# Fitting a helical minibinder to ribosomal protein uL22c

A glutamate set among leucines, an isoleucine and several tyrosines marks this helical site on the large ribosomal subunit protein uL22c. A 64-residue minibinder was varied against it, and each variant was compared with the best design so far, called the template. Nothing here was measured: all structures and binding effects are predictions.

Target sequence: MLKKKKTEVYASGQHISISDDKARRIIDQIRGRSYEETLIILELMSYRACYPILKLVYSAASNARCILGSDKANLVISKAEVNKGTTRKKFQTRARGRSSAIKKATCHITIVVKDISLDEYEDMYPVK

Starting binder: DDDDEDDRMRYEILLEIFEVAIKKGYKEYAEKQYEKLLELIEESDAFSDEDLEYIESIHEESLQ

A model of the two together, with the target as the first chain:
């Protein structure tokens, strides 16, 4: 009897300091791509907002290596979701020693990677 | 400490990009990533001469 085997892992980031619209535009560029292509694309884009996403992608791949024993070359971005977060307040120092609050959008991002080399079912009698 | 952790994560990401660029034969892009790695190691207190020697060895192998 075959059992379904874990082939996906994720990483999520909470309260990331980018708008959900900007995050979605970046995420749309990487959804469905291989991990290696995703690294190249995000670094090539060079946007300030790409680095939090790049860190999440890296973390998801590290989780896959740790939990699944995966080769990073076999990973793809299988799912990527953005949810609107709370608005954060940031204080900016102004003349005369006063500070002012600036509202900044945040979002929550979840990156799921899948190891395409793994069977989704494991044998019940593994061969050494 | 937090700055060192972030610099270490940035290094790991850049190193992976450098290695992927070498693997795929993107020589000019790989050289650009190598320059970013050198700059990060030079500007940050998180790194030692061993880190520099390591990336130099990878770079030298990529030129063969």
């Amino acid at each position: 009897m075959l059992k379904k085997k874990k082939t996906e892992v994720y990483a999520s980031g909470q309260h990331i300091s980018i708008s959900d619209d900007k995050a979605r535009r970046i995420i749309d560029q990487i959804r469905g791509r291989s991990y290696e292509e995703t690294l190249i694309i995000l670094e090539l884009m060079s946007y300030r907002a790409c680095y939090p996403i790049l860190k999440l992608v890296y973390s998801a791949a590290s989780n896959a290596r740790c939990i699944l024993g995966s080769d990073k070359a076999n990973l793809v971005i299988s799912k990527a979701e953005v949810n609107k977060g709370t608005t954060r307040k940031k204080f900016q120092t102004r003349a005369r020693g006063r500070s002012s609050a600036i509202k900044k959008a945040t979002c929550h991002i979840t990156i799921v990677v899948k190891d395409i080399s793994l069977d989704e079912y494991e044998d019940m009698y593994p061969v050494k | 400490d937090d700055d060192d952790e972030d610099d270490r994560m940035r290094y790991e990401i850049l190193l992976e990009i450098f290695e992927v660029a070498i693997k795929k034969g993107y020589k000019e892009y790989a050289e650009k990533q190598y320059e970013k790695l050198l700059e990060l190691i030079e500007e940050s207190d998180a790194f030692s001469d061993e880190d520099l020697e390591y990336i130099e060895s990878i770079h030298e192998e990529s030129l063969q």

## Helix 1 and the target's tyrosines

Owing to D6V, E16W and I17K, the predicted complex weakened greatly. Binder Asp6 and Glu16 had formed salt bridges with target Lys55 and Lys72, while Ile17 rested on target Leu39 and Glu43. The variant could not be placed reliably, so lost charge pairs and a partly buried lysine are only possible causes.

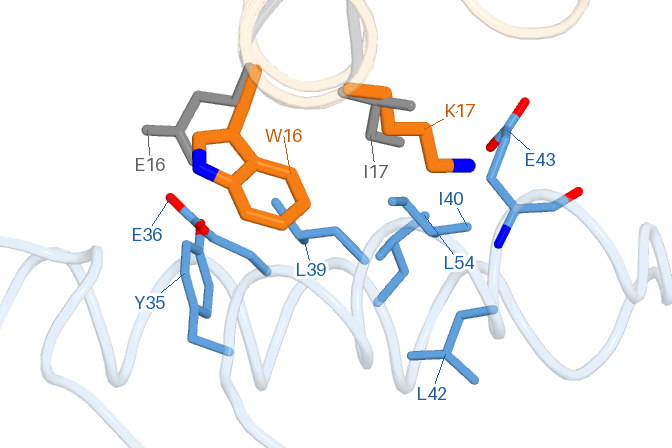
E16W and I17K laid onto the earlier pose near target Tyr35, Leu39 and Glu43, with old side chains gray, new ones orange and target residues blue. Only one of the repeated predictions is pictured each time, with dashes for its possible hydrogen bonds; a bond that most other predictions lack is treated as absent in the text.

Introducing M9R, K23R and Y29Q left predicted affinity about the same. Each new side chain did much the same job as the old: Arg9 lay against target Lys55 and also reached Tyr58, Arg23 paired with target Glu36, and Gln29 covered target Ile40 and Leu44.

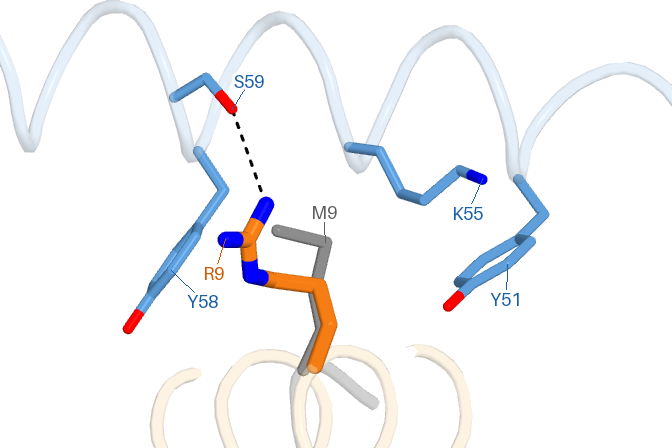
M9R beside target Lys55 and Tyr58.

Put simply, D1N and R10E made the modelled binder stick more tightly, and this variant became the template. Position 1 had no steady contact either way. Arg10 had only leaned on target Tyr51, whereas Glu10 also hydrogen-bonded to target Tyr47 and paired with Arg48. Binder Leu14 and Tyr29 gained contacts with target Tyr47 and Glu43, respectively. The charge reversal is the likelier cause, though it was not tested alone.

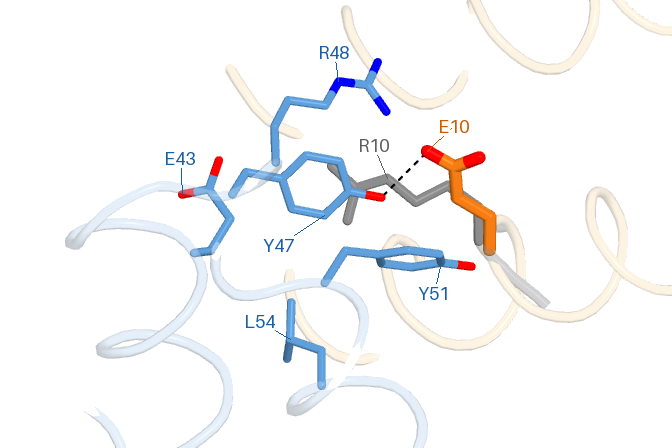
R10E near target Tyr47, Arg48 and Tyr51.

## Both helices around target Ile40 and Glu43

For Y29N with Q33N, the computed binding call was essentially unchanged, and the template stayed. Asn29 gave up most of the tyrosine's contact with target Ile40, Glu43 and Leu44, but Asn33 kept a hydrogen bond to Glu43. A new salt bridge from binder Lys24 to target Glu36 may have compensated.

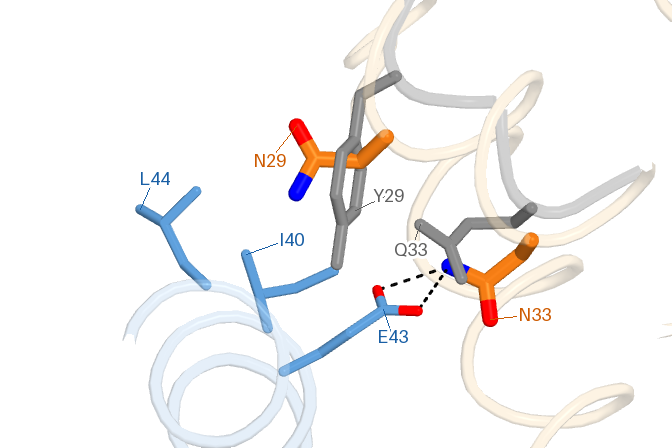
Y29N and Q33N facing target Ile40, Glu43 and Leu44.

Following E10M and V20Y, the complex showed severely impaired predicted binding. Met10 still touched target Tyr47 and Tyr51 but could not make the carboxylate's polar bonds. Tyr20 sat where valine had, on target Glu36 and Ile40, and its bulk may explain why binder Lys23 lost its salt bridge.

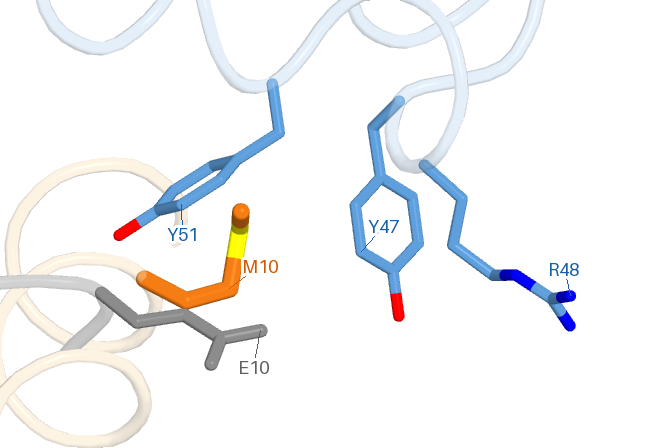
E10M beside target Tyr47, Arg48 and Tyr51.

Owing to E10M and Y29M, the modelled complex weakened. Met10 retained only target Tyr51, and binder Leu14 slipped off target Tyr47. Met29 preserved the tyrosine's packing but not its hydrogen bond to target Glu43, so lost polar bonds at either position could be responsible.

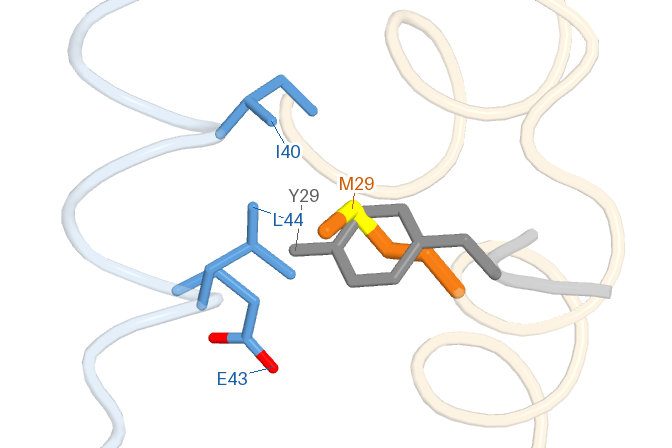
Y29M against target Ile40, Glu43 and Leu44.

Introducing E16D and Y29I increased predicted affinity, and both were carried forward. The shorter Asp16 shed some packing but held the hydrogen bond to target Tyr35 and the salt bridge to Lys72. Ile29 dropped the bond to target Glu43 while still covering Ile40 and Leu44, a plausible match of aliphatic surfaces. Binder Ile17 also reached target Tyr47, and binder Lys32 paired with Glu43.

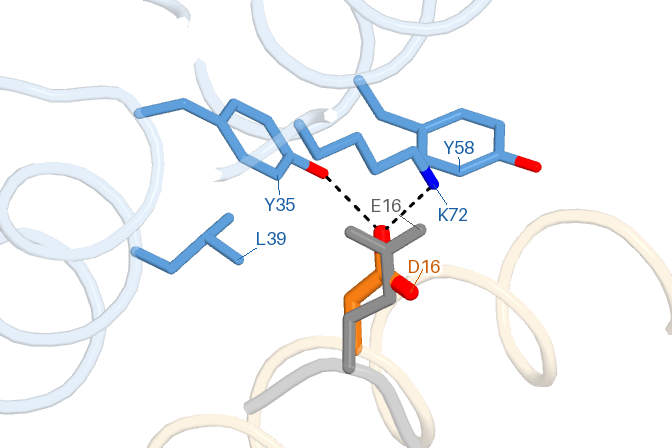
E16D near target Tyr35, Tyr58 and Lys72.

D3Q, E12H and K36R, put simply, made the binder stick more tightly in the prediction, giving a new template. Position 3 made no lasting contact, and His12 lay on target Tyr58 as glutamate had. Arg36 kept the salt bridge to target Glu43 and added packing against Tyr47. Its broad guanidinium group may suit that double role, although the three changes were not separated.

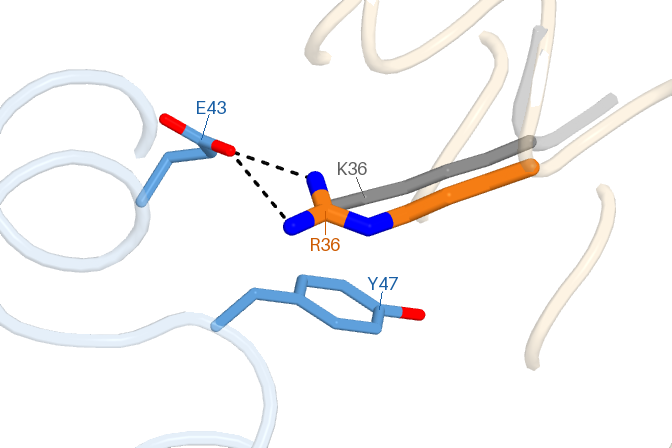
K36R beside target Glu43 and Tyr47.

## The patch around target Tyr47 and its flanks

For E10L with I13T, predicted binding fell far below the template's. Leu10 could not hydrogen-bond to target Tyr47, and binder Leu14 and Ile17 also left that ring. Ile13 had spanned target Tyr51, Leu54, Lys55 and Tyr58, whereas the smaller, more polar threonine reached only Leu54.

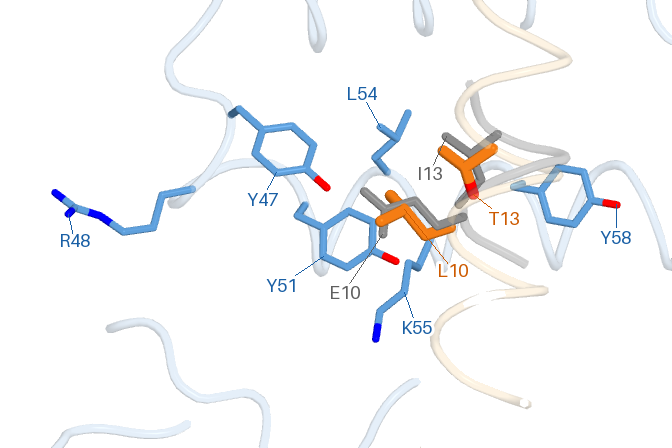
I13T and E10L among target Tyr47, Tyr51, Leu54 and Tyr58.

Following E10M, I29Y and Q33N, computed binding was greatly impaired. Tyr29 recovered its hydrogen bond to target Glu43, but Asn33 lost the one glutamine had made. Target Tyr47 again lost its contacts with binder positions 10, 14 and 17, which renewed bonds from binder Asp6 apparently could not offset.

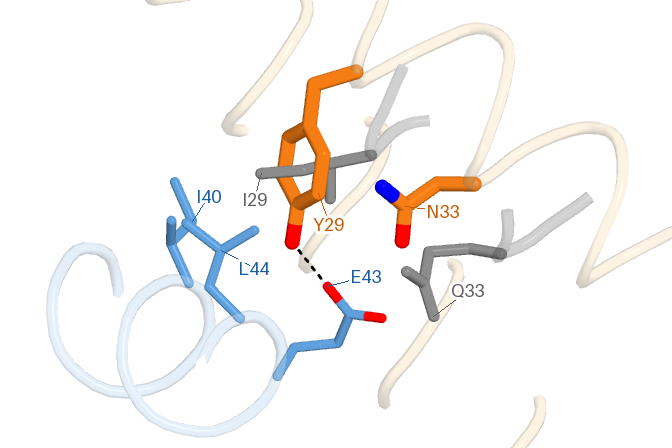
I29Y and Q33N near target Ile40, Glu43 and Leu44.

Owing to E10V and L14A, the predicted complex weakened sharply. Val10 merely grazed target Tyr51, and Ala14 had no steady partner. Both original side chains had engaged target Tyr47, and binder Ile17 and Arg36 now let go of it too, suggesting that these contacts support one another.

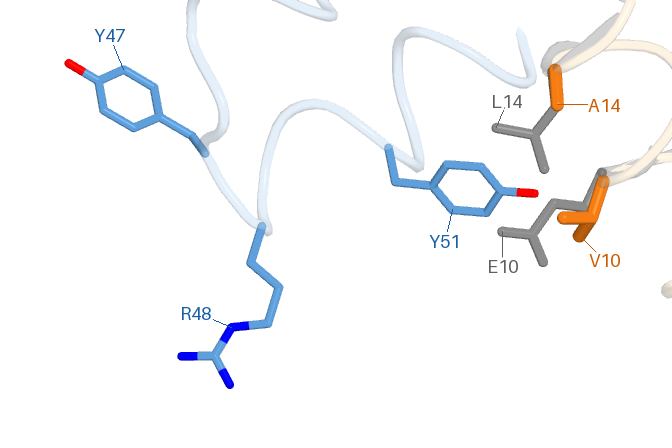
E10V and L14A near target Tyr47 and Tyr51.

Introducing A21Q and K24R decreased expected affinity. Both positions only brushed the target before and after. The losses were on helix 2, where Ile29 left target Ile40 and Leu44 and Gln33 lost its hydrogen bond to target Glu43. The larger side chains may have nudged that helix aside.

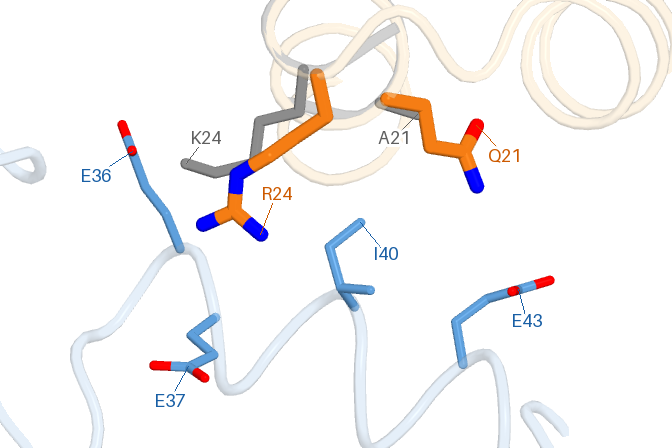
K24R and A21Q near target Glu36, Glu37, Ile40 and Glu43.

In short, H12F and I17L left the modelled binder sticking about as before, and neither was kept. Phe12 replaced one ring with another on target Tyr58. Leu17 stayed on target Leu39 and Glu43 while trading Tyr47 for Ile40, apparently an even exchange.

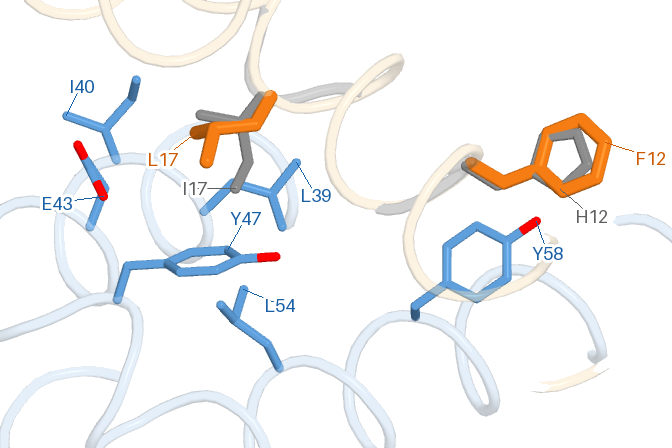
I17L and H12F near target Leu39, Ile40, Tyr47 and Tyr58.

For E10W with R36Y, the computed call was much weaker binding. Trp10 spread across target Tyr51, Leu54 and Lys55 but made no hydrogen bond to Tyr47. Tyr36 lost both the salt bridge to target Glu43 and the contact with Tyr47. Extra aromatic surface seemed a poor substitute for these interactions.

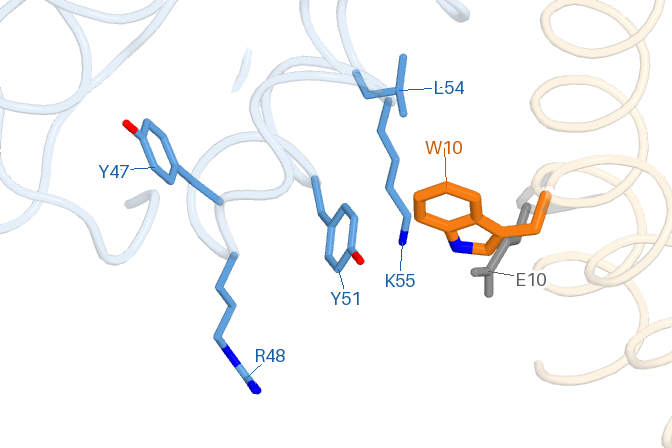
E10W among target Tyr47, Tyr51, Leu54 and Lys55.

## Hydrophobic contacts and their charged borders

Following E10A and I29D, predicted binding was impaired. Ala10 still touched target Tyr51 but lacked the bond to Tyr47. Asp29 replaced packing on target Ile40, Glu43 and Leu44 with a negative charge close to that glutamate, where repulsion would be expected.

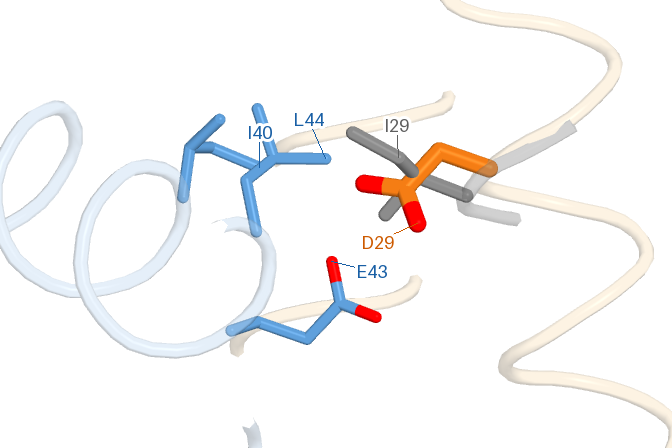
I29D beside target Ile40, Glu43 and Leu44.

Owing to D16N, K23A and Q33M, the modelled complex weakened. Asn16 hydrogen-bonded to target Tyr35 and Lys72 but had no charge for a salt bridge. Ala23 lost the pairing with target Glu36, and Met33 touched target Glu43 without hydrogen-bonding. Any of these polar losses could have mattered.

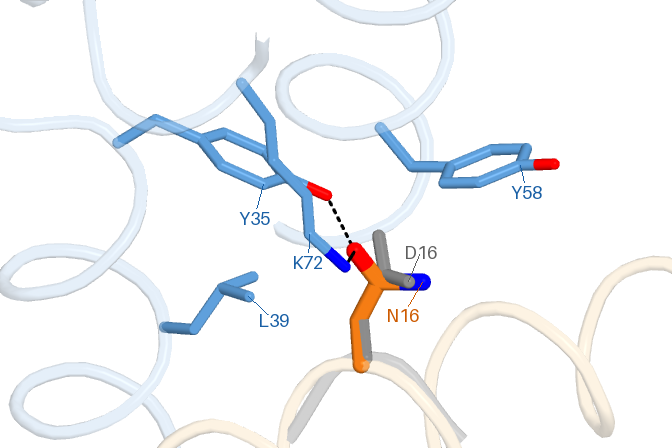
D16N near target Tyr35, Leu39 and Lys72.

Introducing I13M and R36Y greatly decreased predicted affinity. Met13 met the same target residues as isoleucine, so its contacts reveal no obvious cost. Tyr36 lost the arginine's hold on target Glu43 and Tyr47. Both variants containing R36Y fared very badly, though neither isolated it.

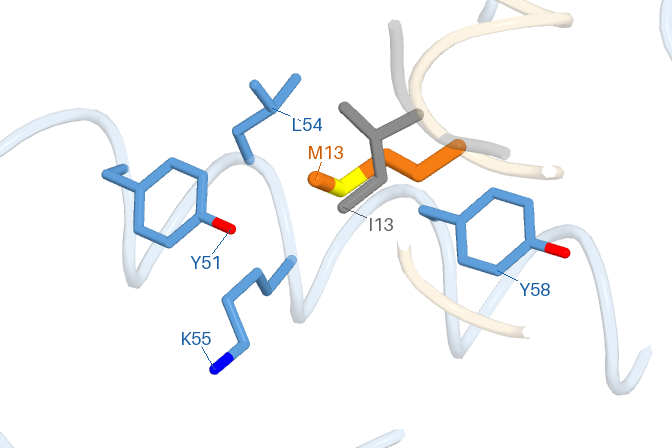
I13M among target Tyr51, Leu54, Lys55 and Tyr58.

Put simply, L14I and V20L made the modelled binder stick less tightly. Ile14 still met target Tyr47, and Leu20 still met target Glu36 and Ile40. However, binder Ile17 came away from target Glu43 and Tyr47, and binder Lys23 lost its salt bridge, as it had with V20Y. Even conservative changes of shape may disturb their neighbors.

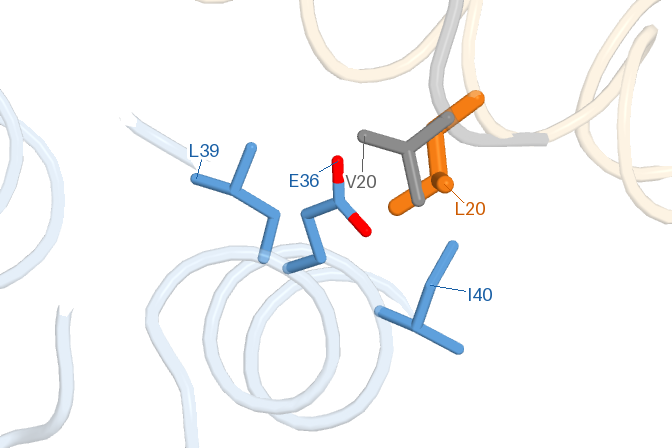
V20L against target Glu36, Leu39 and Ile40.

For E10A, D16E and Y26A, the predicted call was weaker binding than the template's. Glu16 kept the aspartate's polar bonds and added packing around target Tyr35 and Tyr58. Against that, Ala10 lacked the hydrogen bond to target Tyr47, and Ala26 no longer covered target Ile40 from the binder's loop.

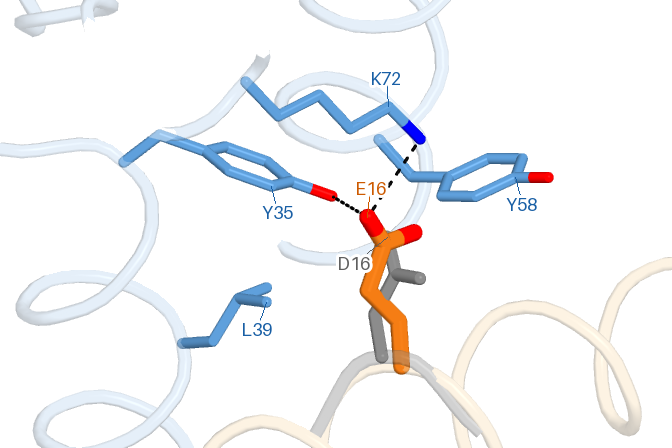
D16E near target Tyr35, Leu39, Tyr58 and Lys72.

## The whole interface

The best design carried D1N, D3Q, R10E, E12H, E16D, Y29I and K36R. It was predicted to bind far better than the start, with a confidently modelled interface.

Final binder: NDQDEDDRMEYHILLDIFEVAIKKGYKEIAEKQYERLLELIEESDAFSDEDLEYIESIHEESLQ

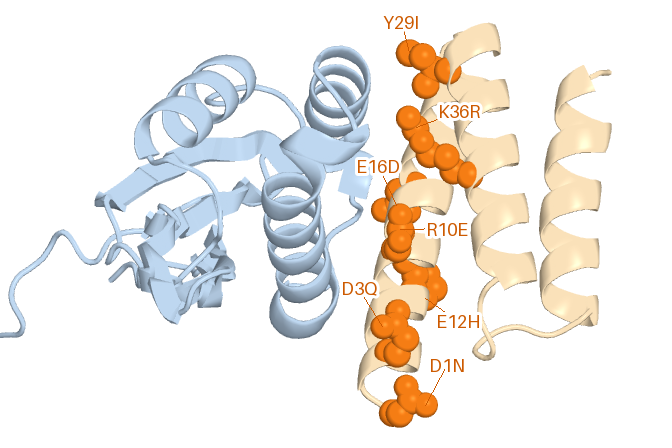
The final complex, with the target pale blue, the binder pale orange and side chains that differ from the start as orange spheres.

On helix 1, the predictions favored glutamate at position 10, hydrogen-bonded to target Tyr47. Every variant that replaced it did worse, although each carried other changes too. Beside it, they favored an aliphatic stripe of Ile13, Leu14, Ile17 and Val20, with leucine tolerated at 17 and either histidine or phenylalanine at 12. At the borders, they favored Asp16 facing target Tyr35 and Lys72, and a positive side chain at 23 facing target Glu36.

In the loop and helix 2, the favored arrangement put Tyr26 and Ile29 over target Ile40, a hydrogen-bonding amide at 33 against target Glu43, and Arg36 across target Glu43 and Tyr47. Position 29 accepted several neutral side chains.

As far as combined changes can show, the predictions argued against an acid at binder position 29, lysine at 17, threonine or methionine at 13, tyrosine at 36, and extra bulk at 20 or 21. Above all, they disfavored trading away the polar bond and surrounding packing at target Tyr47 for more hydrophobic surface.